# Designing a minibinder against a PTS EIIB type-3 domain-containing protein

The target is a PTS EIIB type-3 domain-containing protein from Erysipelotrichales.

Target sequence: MLRMVICCGGGMSSSVISVQIKKAIEDKGWEDEISVAFMPLLFLVKHQEEFDIAMLCPHTMHHAQEMARKNEIQLPMYVIPARLYGSMNLEYLREDAEDILKIYAETKENPLHFPGEKFLEVKRNTSHRRWIKKHPQAVQD

Starting binder: SNKEEEEFNEKLRAAFEFDDIMYDWLSGRISWKEAERRFKKLVKKYSKTKAGREIIKMMKKKFKEYEKMHQ

Predicted complex (target, then binder):
């Protein structure tokens, strides 16, 4: 079971997308494979043990960096590329979460991004795994 | 499906703006008075479409929840 939490600044964008995400879990038959919770980022400190990874909306990146610097969060935090957050494709989000967890096990950096990517500058609309398949040159930078 | 996508994207944009306001208040960067002022402008911005009015109803409910925390 992969336990994901999607975090936004005030809980409204997560409320808008939660119906779509819950439906996608049912459509894929993933009820026994993943769970997705939703909460504002500032609430995560008290709930972090409930999850394996936090998936952050882009506007919370600077606050996540501060929380990690202050040792308030030990849960891996991944800043979702803006185009993925807008589309909320569950399959791409799951792939990125799985791949980020492998990086976290090796580096322990937090919040995380994929190698060759910079926070808030990522333009792909797919998971990193799928994007690299189509653009192998991007990994070498 | 194209109309549904446009309505979803409008609601999501409004929700992002709401989240920015409330994050700034929750983190202590702005006062409750300033959050109220920004929220009023946000409501006016999205009041002209059916999708906008639908998300406004949700935002007003959430704003009331935060107002209770403020007191």
């Amino acid at each position: 079971m992969l336990r994901m939490v999607i975090c936004c600044g005030g809980g409204m964008s997560s409320s808008v997308i939660s119906v779509q995400i819950k439906k996608a879990i049912e459509d894929k038959g993933w009820e026994d494979e993943i769970s997705v919770a939703f909460m504002p980022l500032l609430f995560l400190v008290k709930h972090q043990e409930e999850f394996d990874i936090a998936m952050l909306c882009p506007h919370t990146m600077h606050h996540a960096q501060e929380m990690a610097r202050k040792n308030e969060i030990q849960l891996p935090m991944y800043v979702i590329p803006a185009r993925l957050y807008g589309s909320m494709n569950l399959e791409y989000l799951r792939e990125d979460a799985e791949d980020i967890l492998k990086i976290y096990a090796e580096t322990k950096e937090n919040p995380l991004h994929f190698p060759g990517e910079k926070f808030l500058e990522v333009k792909r609309n797919t998971s990193h795994r799928r994007w690299i398949k189509k653009h192998p040159q991007a990994v070498q930078d | 499906s194209n109309k549904e996508e446009e309505e979803f994207n409008e609601k999501l944009r409004a929700a992002f703006e709401f989240d920015d306001i409330m994050y700034d208040w929750l983190s202590g960067r702005i006062s409750w008075k300033e959050a109220e002022r920004r929220f009023k402008k946000l409501v006016k911005k999205y009041s002209k479409t059916k999708a906008g009015r639908e998300i406004i109803k949700m935002m007003k409910k959430k704003f009331k929840e935060y107002e209770k925390m403020h007191q």

All structures and binding outcomes described here are computed predictions, not measurements.

## Around the target's glycine loop and M12

Round 1 makes the change A15→G in the binder's first helix, where alanine rests against target M12 and S13. Predicted binding is essentially unchanged, so the starting design remains the parent, the best design so far on which each change is made. Glycine only grazes those residues, while binder L12 gains contact with target I17. The alanine methyl group appears dispensable.

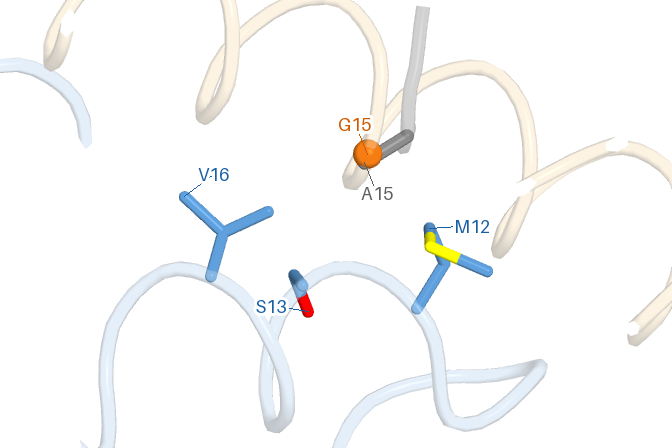
A15→G near target M12, S13 and V16, with the old side chain in gray, the new in orange and target residues in blue. The close-ups each come from a single predicted structure, whose polar contacts are dashed; the description keeps to bonds found in a majority of the models.

Round 2 tries F18→L, replacing a ring that lies against target M12. The variant is a poorer predicted binder and is set aside. Leucine still reaches M12, but other contacts shift: binder L12 trades target S13 for I17, and binder F16 and D20 pick up target C8 and H59, respectively. A broad ring may cover the methionine better than leucine can.

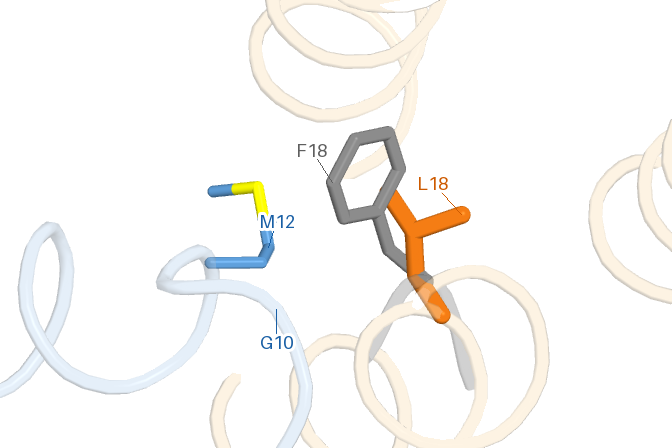
F18→L beside target G10 and M12.

In round 3 the change is D19→N. The aspartate nestles against target C8, G9, G10 and M12, hydrogen-bonding to the backbone from G10 through S13 and to the S13 side chain. Predicted binding is far weaker, and the variant cannot be placed reliably on the target. Backbone NH groups in such a loop often cradle an anion, so the likely cause is that asparagine removes the charge and replaces an acceptor with a donor. D19 stays.

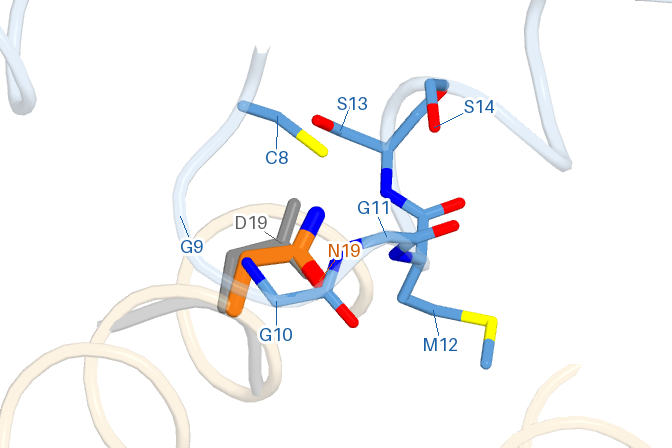
D19→N laid onto the parent's pose, beside target residues C8 through S14.

Round 4 introduces Y23→L. The tyrosine touches target G9 and H63 and forms a hydrogen bond with the histidine. The change is predicted to boost binding, and this variant becomes the parent. Leucine gives up the hydrogen bond but keeps both neighbors and adds target L42. A compact nonpolar fit seems to be worth more here than the polar link.

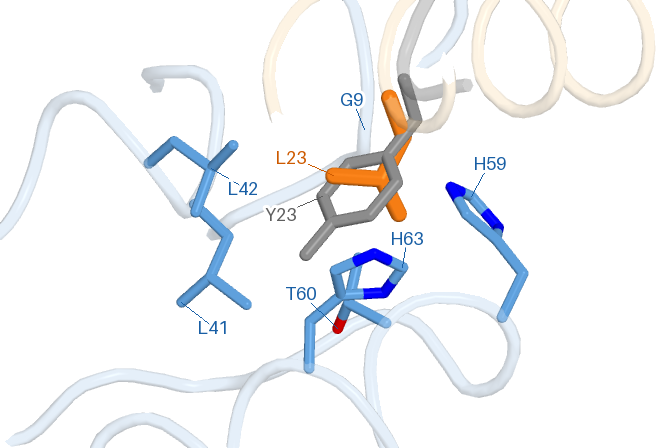
Y23→L among target G9, L42, H59 and H63.

Round 5 applies A15→V to the alanine beside target M12 and S13. The result is a much poorer predicted binder with no dependable bound arrangement, and it is discarded. Since glycine and alanine are both accommodated, the branched valine probably needs more room than exists between the binder helix and the target.

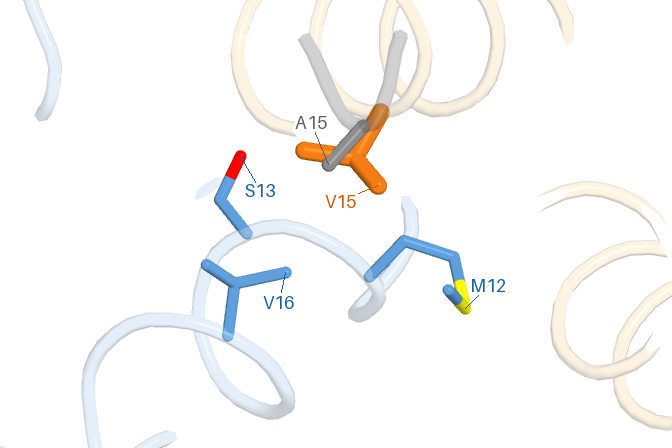
A15→V facing target M12, S13 and V16.

## Along the first helix, from target F43 to V16

Round 6 tests L26→M at a leucine that, in the current parent, leans on target F43. Predicted binding stays about level, and leucine is retained. Methionine makes only glancing contact with target G9, G10, L42 and F43, which suggests that close packing at this position is not critical.

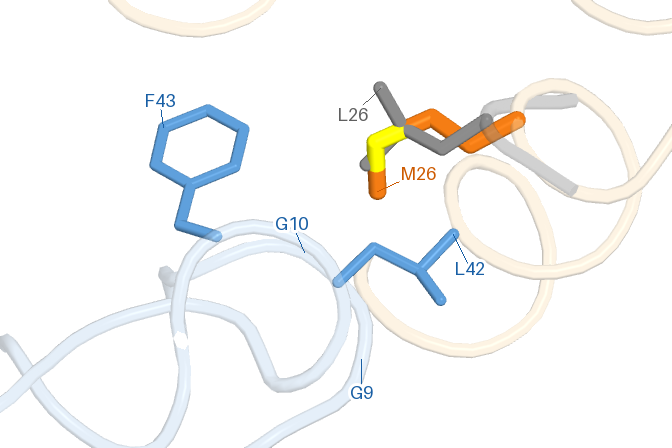
L26→M near target G9, G10, L42 and F43.

Round 7 combines L12→I/S27→Q. Binder L12 sits against target S13 and V16, whereas S27 only brushes target L42 and H63. Together the changes are predicted to diminish binding sharply, and neither is kept. Isoleucine holds the leucine's contacts and adds target I17, while glutamine skims H63. These contacts do not explain the loss. Isoleucine's branching near the backbone may suit the helix less well, but its effect cannot be separated from the glutamine's.

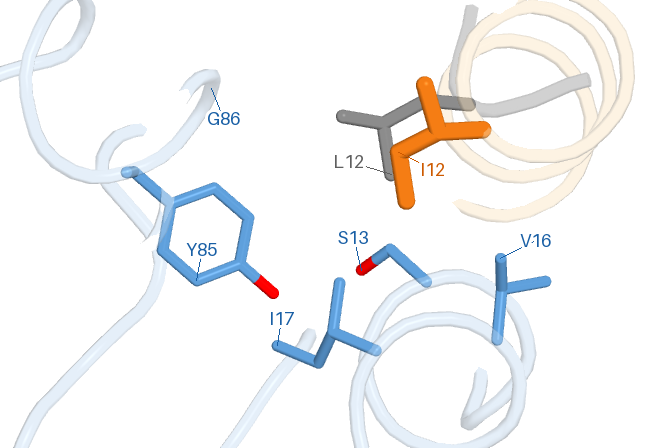
L12→I among target S13, V16, I17, Y85 and G86.

Round 8 makes F18→S/L23→K, altering the ring on target M12 and the leucine that meets target G9, L42 and H63. Predicted binding is much weaker, so the parent stands. Serine still touches M12, but lysine keeps only G9. Elsewhere, binder M58 gains target S15 and binder L12 loses target S13. Both changes put polar groups where nonpolar ones were packed, and either could be responsible.

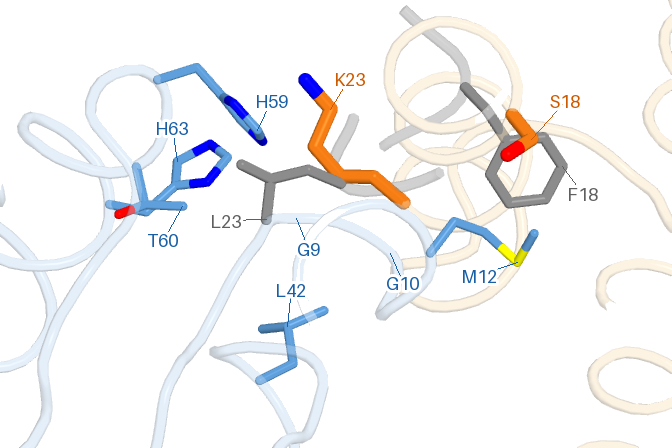
F18→S/L23→K with target G9, M12, L42 and H63.

In round 9 the pair is L12→Q/F16→H. Both original residues contact target S13, with the leucine also on target V16 and the phenylalanine on target Y85. This variant is a far poorer predicted binder and is dropped. Glutamine retains only V16, and histidine lies against target H59 instead of S13 and Y85. Loss of hydrophobic packing is a plausible cause, though the share of each change is unknown.

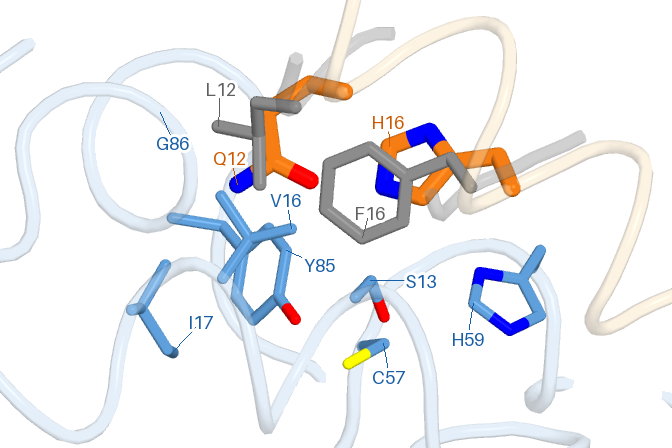
L12→Q/F16→H near target S13, V16, H59 and Y85.

Round 10 makes the single change L12→Y at the leucine on target S13 and V16. It is predicted to diminish binding greatly and is not adopted. Tyrosine leaves those partners for target I17, Y85 and G86, and binder F16 loses its contact with S13. The ring seems too large for the leucine's place, settling elsewhere and disturbing its neighbor.

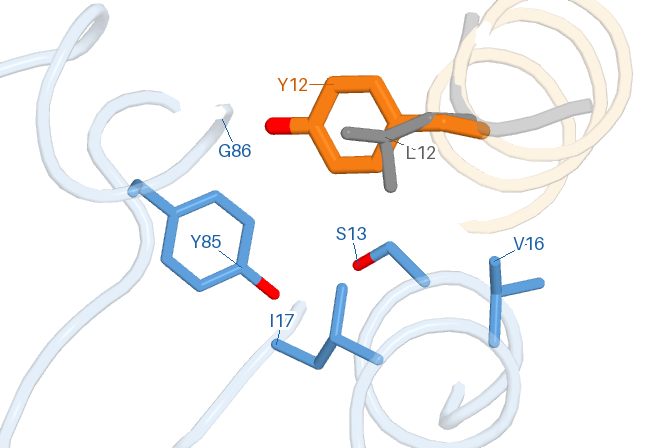
L12→Y with target S13, V16, I17, Y85 and G86.

Round 11 brings L12→D/F18→Y, replacing the leucine on target S13 and V16 and the phenylalanine on target M12. Predicted binding is far weaker, no trustworthy complex emerges, and the parent is kept. Burying a charge beside the target's valine would probably be costly, although the added hydroxyl at binder position 18 may also contribute.

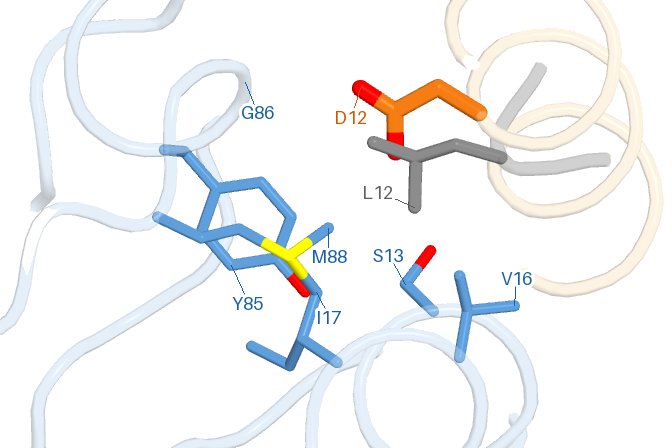
L12→D near target S13, V16, I17 and M88.

## The binder's third helix and a connecting loop

Round 12 moves to the third helix with I55→Y, at an isoleucine that touches target M12. The variant, a much poorer predicted binder, is rejected. Its position on the target is too uncertain for contacts to be read. Several binder side chains already surround M12, so a bulky tyrosine may overfill the space or disrupt packing between the binder's helices.

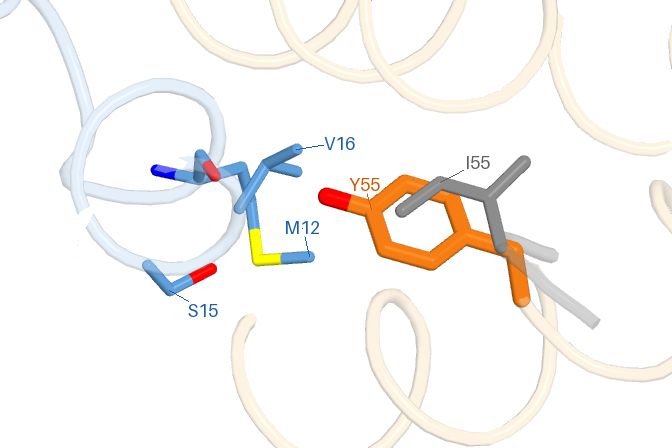
I55→Y beside target M12, S15 and V16.

Round 13 tries R29→W in a binder loop, where arginine forms a hydrogen bond with target H63. Predicted binding is weaker, and arginine remains. Tryptophan rests against the histidine without that bond. In contrast to binder position 23, this site seems better served by a flexible polar partner for H63 than by nonpolar contact.

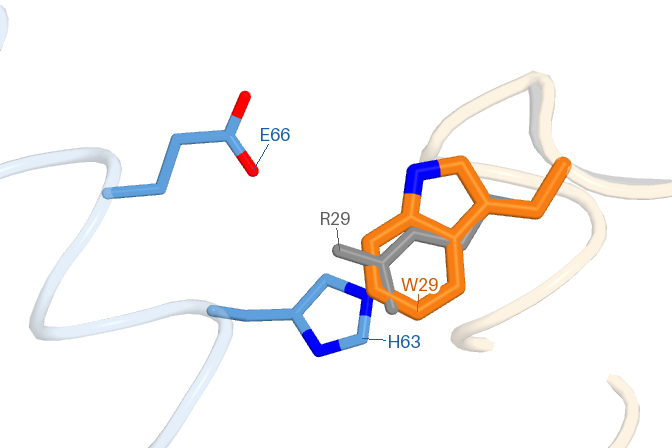
R29→W near target H63 and E66.

## Facing the target helix from M12 to Q20

Round 14 joins F8→Y/A15→G. In the parent, the phenylalanine lies on target V16 and the alanine on target M12 and S13. The variant is a better predicted binder, and both changes pass into the new parent. Tyrosine keeps V16 and reaches target Q20, with which it forms a hydrogen bond. Glycine makes only faint contact, and binder L12 gains target I17. Because A15→G alone made little difference in round 1, the tyrosine is the likelier source of the gain, although it is not tested by itself.

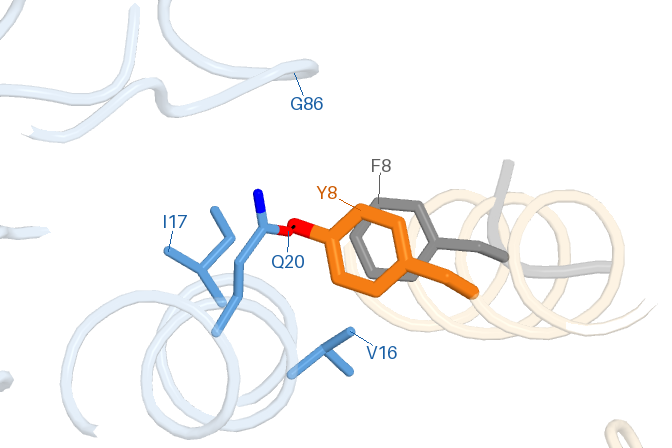
F8→Y with target V16, I17, Q20 and G86.

Round 15 makes Y8→F/G15→Q, changing the tyrosine that engages target V16 and Q20 and the glycine lying lightly against target M12 and S13. Predicted binding is much weaker, with no reliable placement, and the variant is abandoned. It differs from the previous parent only in having glutamine for alanine at position 15, which points to glutamine as the main cause. As with valine, crowding is the likely explanation.

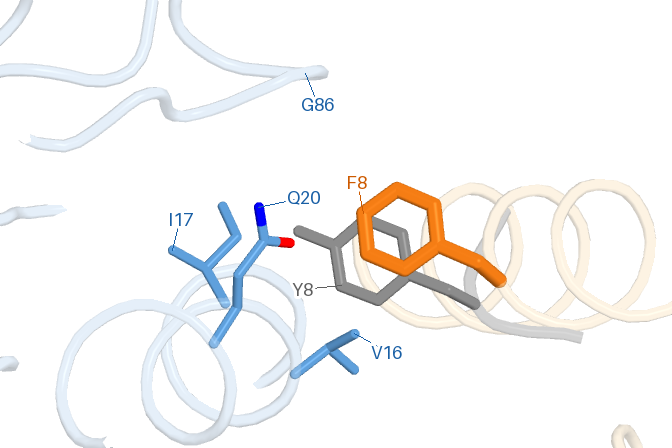
Y8→F laid onto the parent's pose, near target V16, I17 and Q20.

## Side chains over target G10, M12 and V16

Round 16 examines F18→Y on its own, adding a hydroxyl to the ring on target M12. The change is predicted to diminish binding, so phenylalanine stays. Tyrosine touches M12 as well, and the contacts offer no explanation. Taken with the leucine result, this suggests a preference for a side chain that is both aromatic and wholly nonpolar.

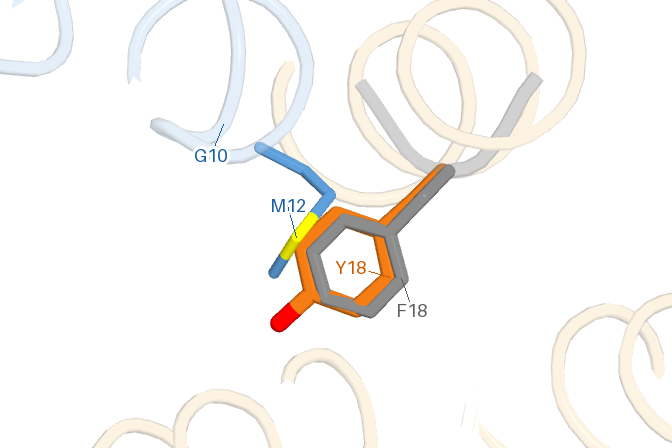
F18→Y beside target G10 and M12.

Round 17 introduces K62→R in the third helix, where lysine lies along target M12. Predicted binding is about the same, and the change is not carried forward. Arginine keeps M12 and adds a hydrogen bond to the backbone of target G10, while binder Y8 gains target M88. The new bond may do little more than repay the cost of displacing water and ordering a long side chain.

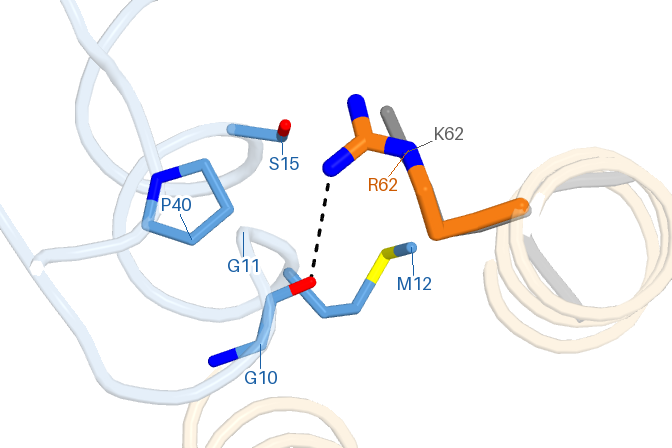
K62→R near target G10, G11, M12 and S15.

Round 18 tests M22→F at a first-helix methionine that scarcely reaches target G10. Predicted binding is stronger, making this variant the parent. The phenylalanine itself only skims target G9 and G10, but binder F18, a helical turn away, now settles against G10. The benefit may therefore be indirect, with the rigid ring bracing its neighbor or firming up the binder's core.

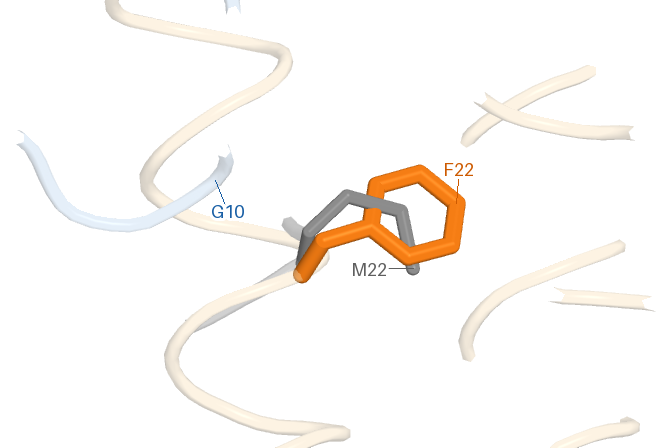
M22→F beside target G10.

Round 19 makes L12→V, shortening the leucine that now contacts target S13, V16 and I17. The variant is a poorer predicted binder, and leucine is kept. Valine hardly reaches any of these residues, so it is probably too short to fill the site.

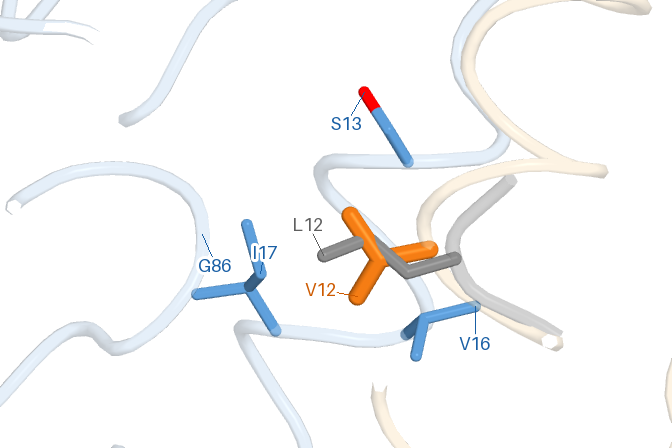
L12→V among target S13, V16, I17 and G86.

## The interface as a whole

The best design carries F8→Y/A15→G/M22→F/Y23→L. It is a far better predicted binder than the starting design, and its interface is modelled with confidence.

Final binder: SNKEEEEYNEKLRAGFEFDDIFLDWLSGRISWKEAERRFKKLVKKYSKTKAGREIIKMMKKKFKEYEKMHQ

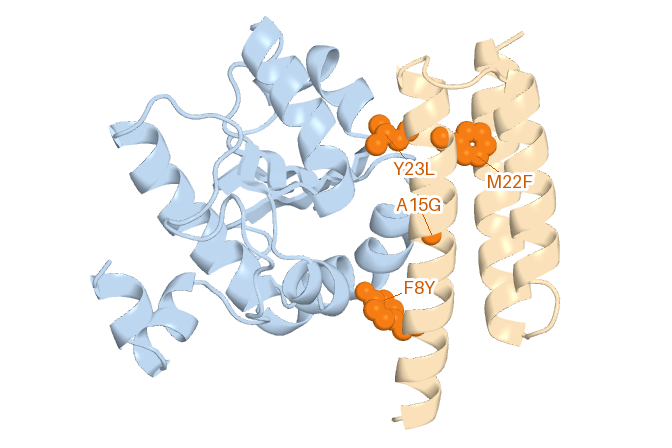
The final complex, with the target in pale blue, the binder in pale orange and side chains that differ from the start as orange spheres.

The predictions favor a charged anchor surrounded by closely fitted nonpolar side chains. The anchor is binder D19, which hydrogen-bonds to the target backbone from G10 to S13 and for which even asparagine is a poor substitute. Next to it, target M12 is enclosed by binder F18, I55, M58, M59 and K62. Phenylalanine is preferred to leucine or tyrosine at position 18, and another phenylalanine at 22 appears to support it.

On one side of the anchor, the favored binder has leucine at 12 against target S13, V16 and I17, and tyrosine at 8 within hydrogen-bonding reach of target Q20. It also retains F16 against target H59 and Y85, though that residue is never changed alone. On the other side, it has leucine at 23 against target L42 and H63, and keeps arginine at 29 in preference to tryptophan. Binder positions 26 and 62 accept the conservative changes tried.

In the binder, the predictions argue against removing the charge at 19, going larger than alanine at 15, placing tyrosine at 12 or 55, or shortening the leucine at 12. The paired changes also caution against polar or charged replacements for the nonpolar residues that flank the anchor.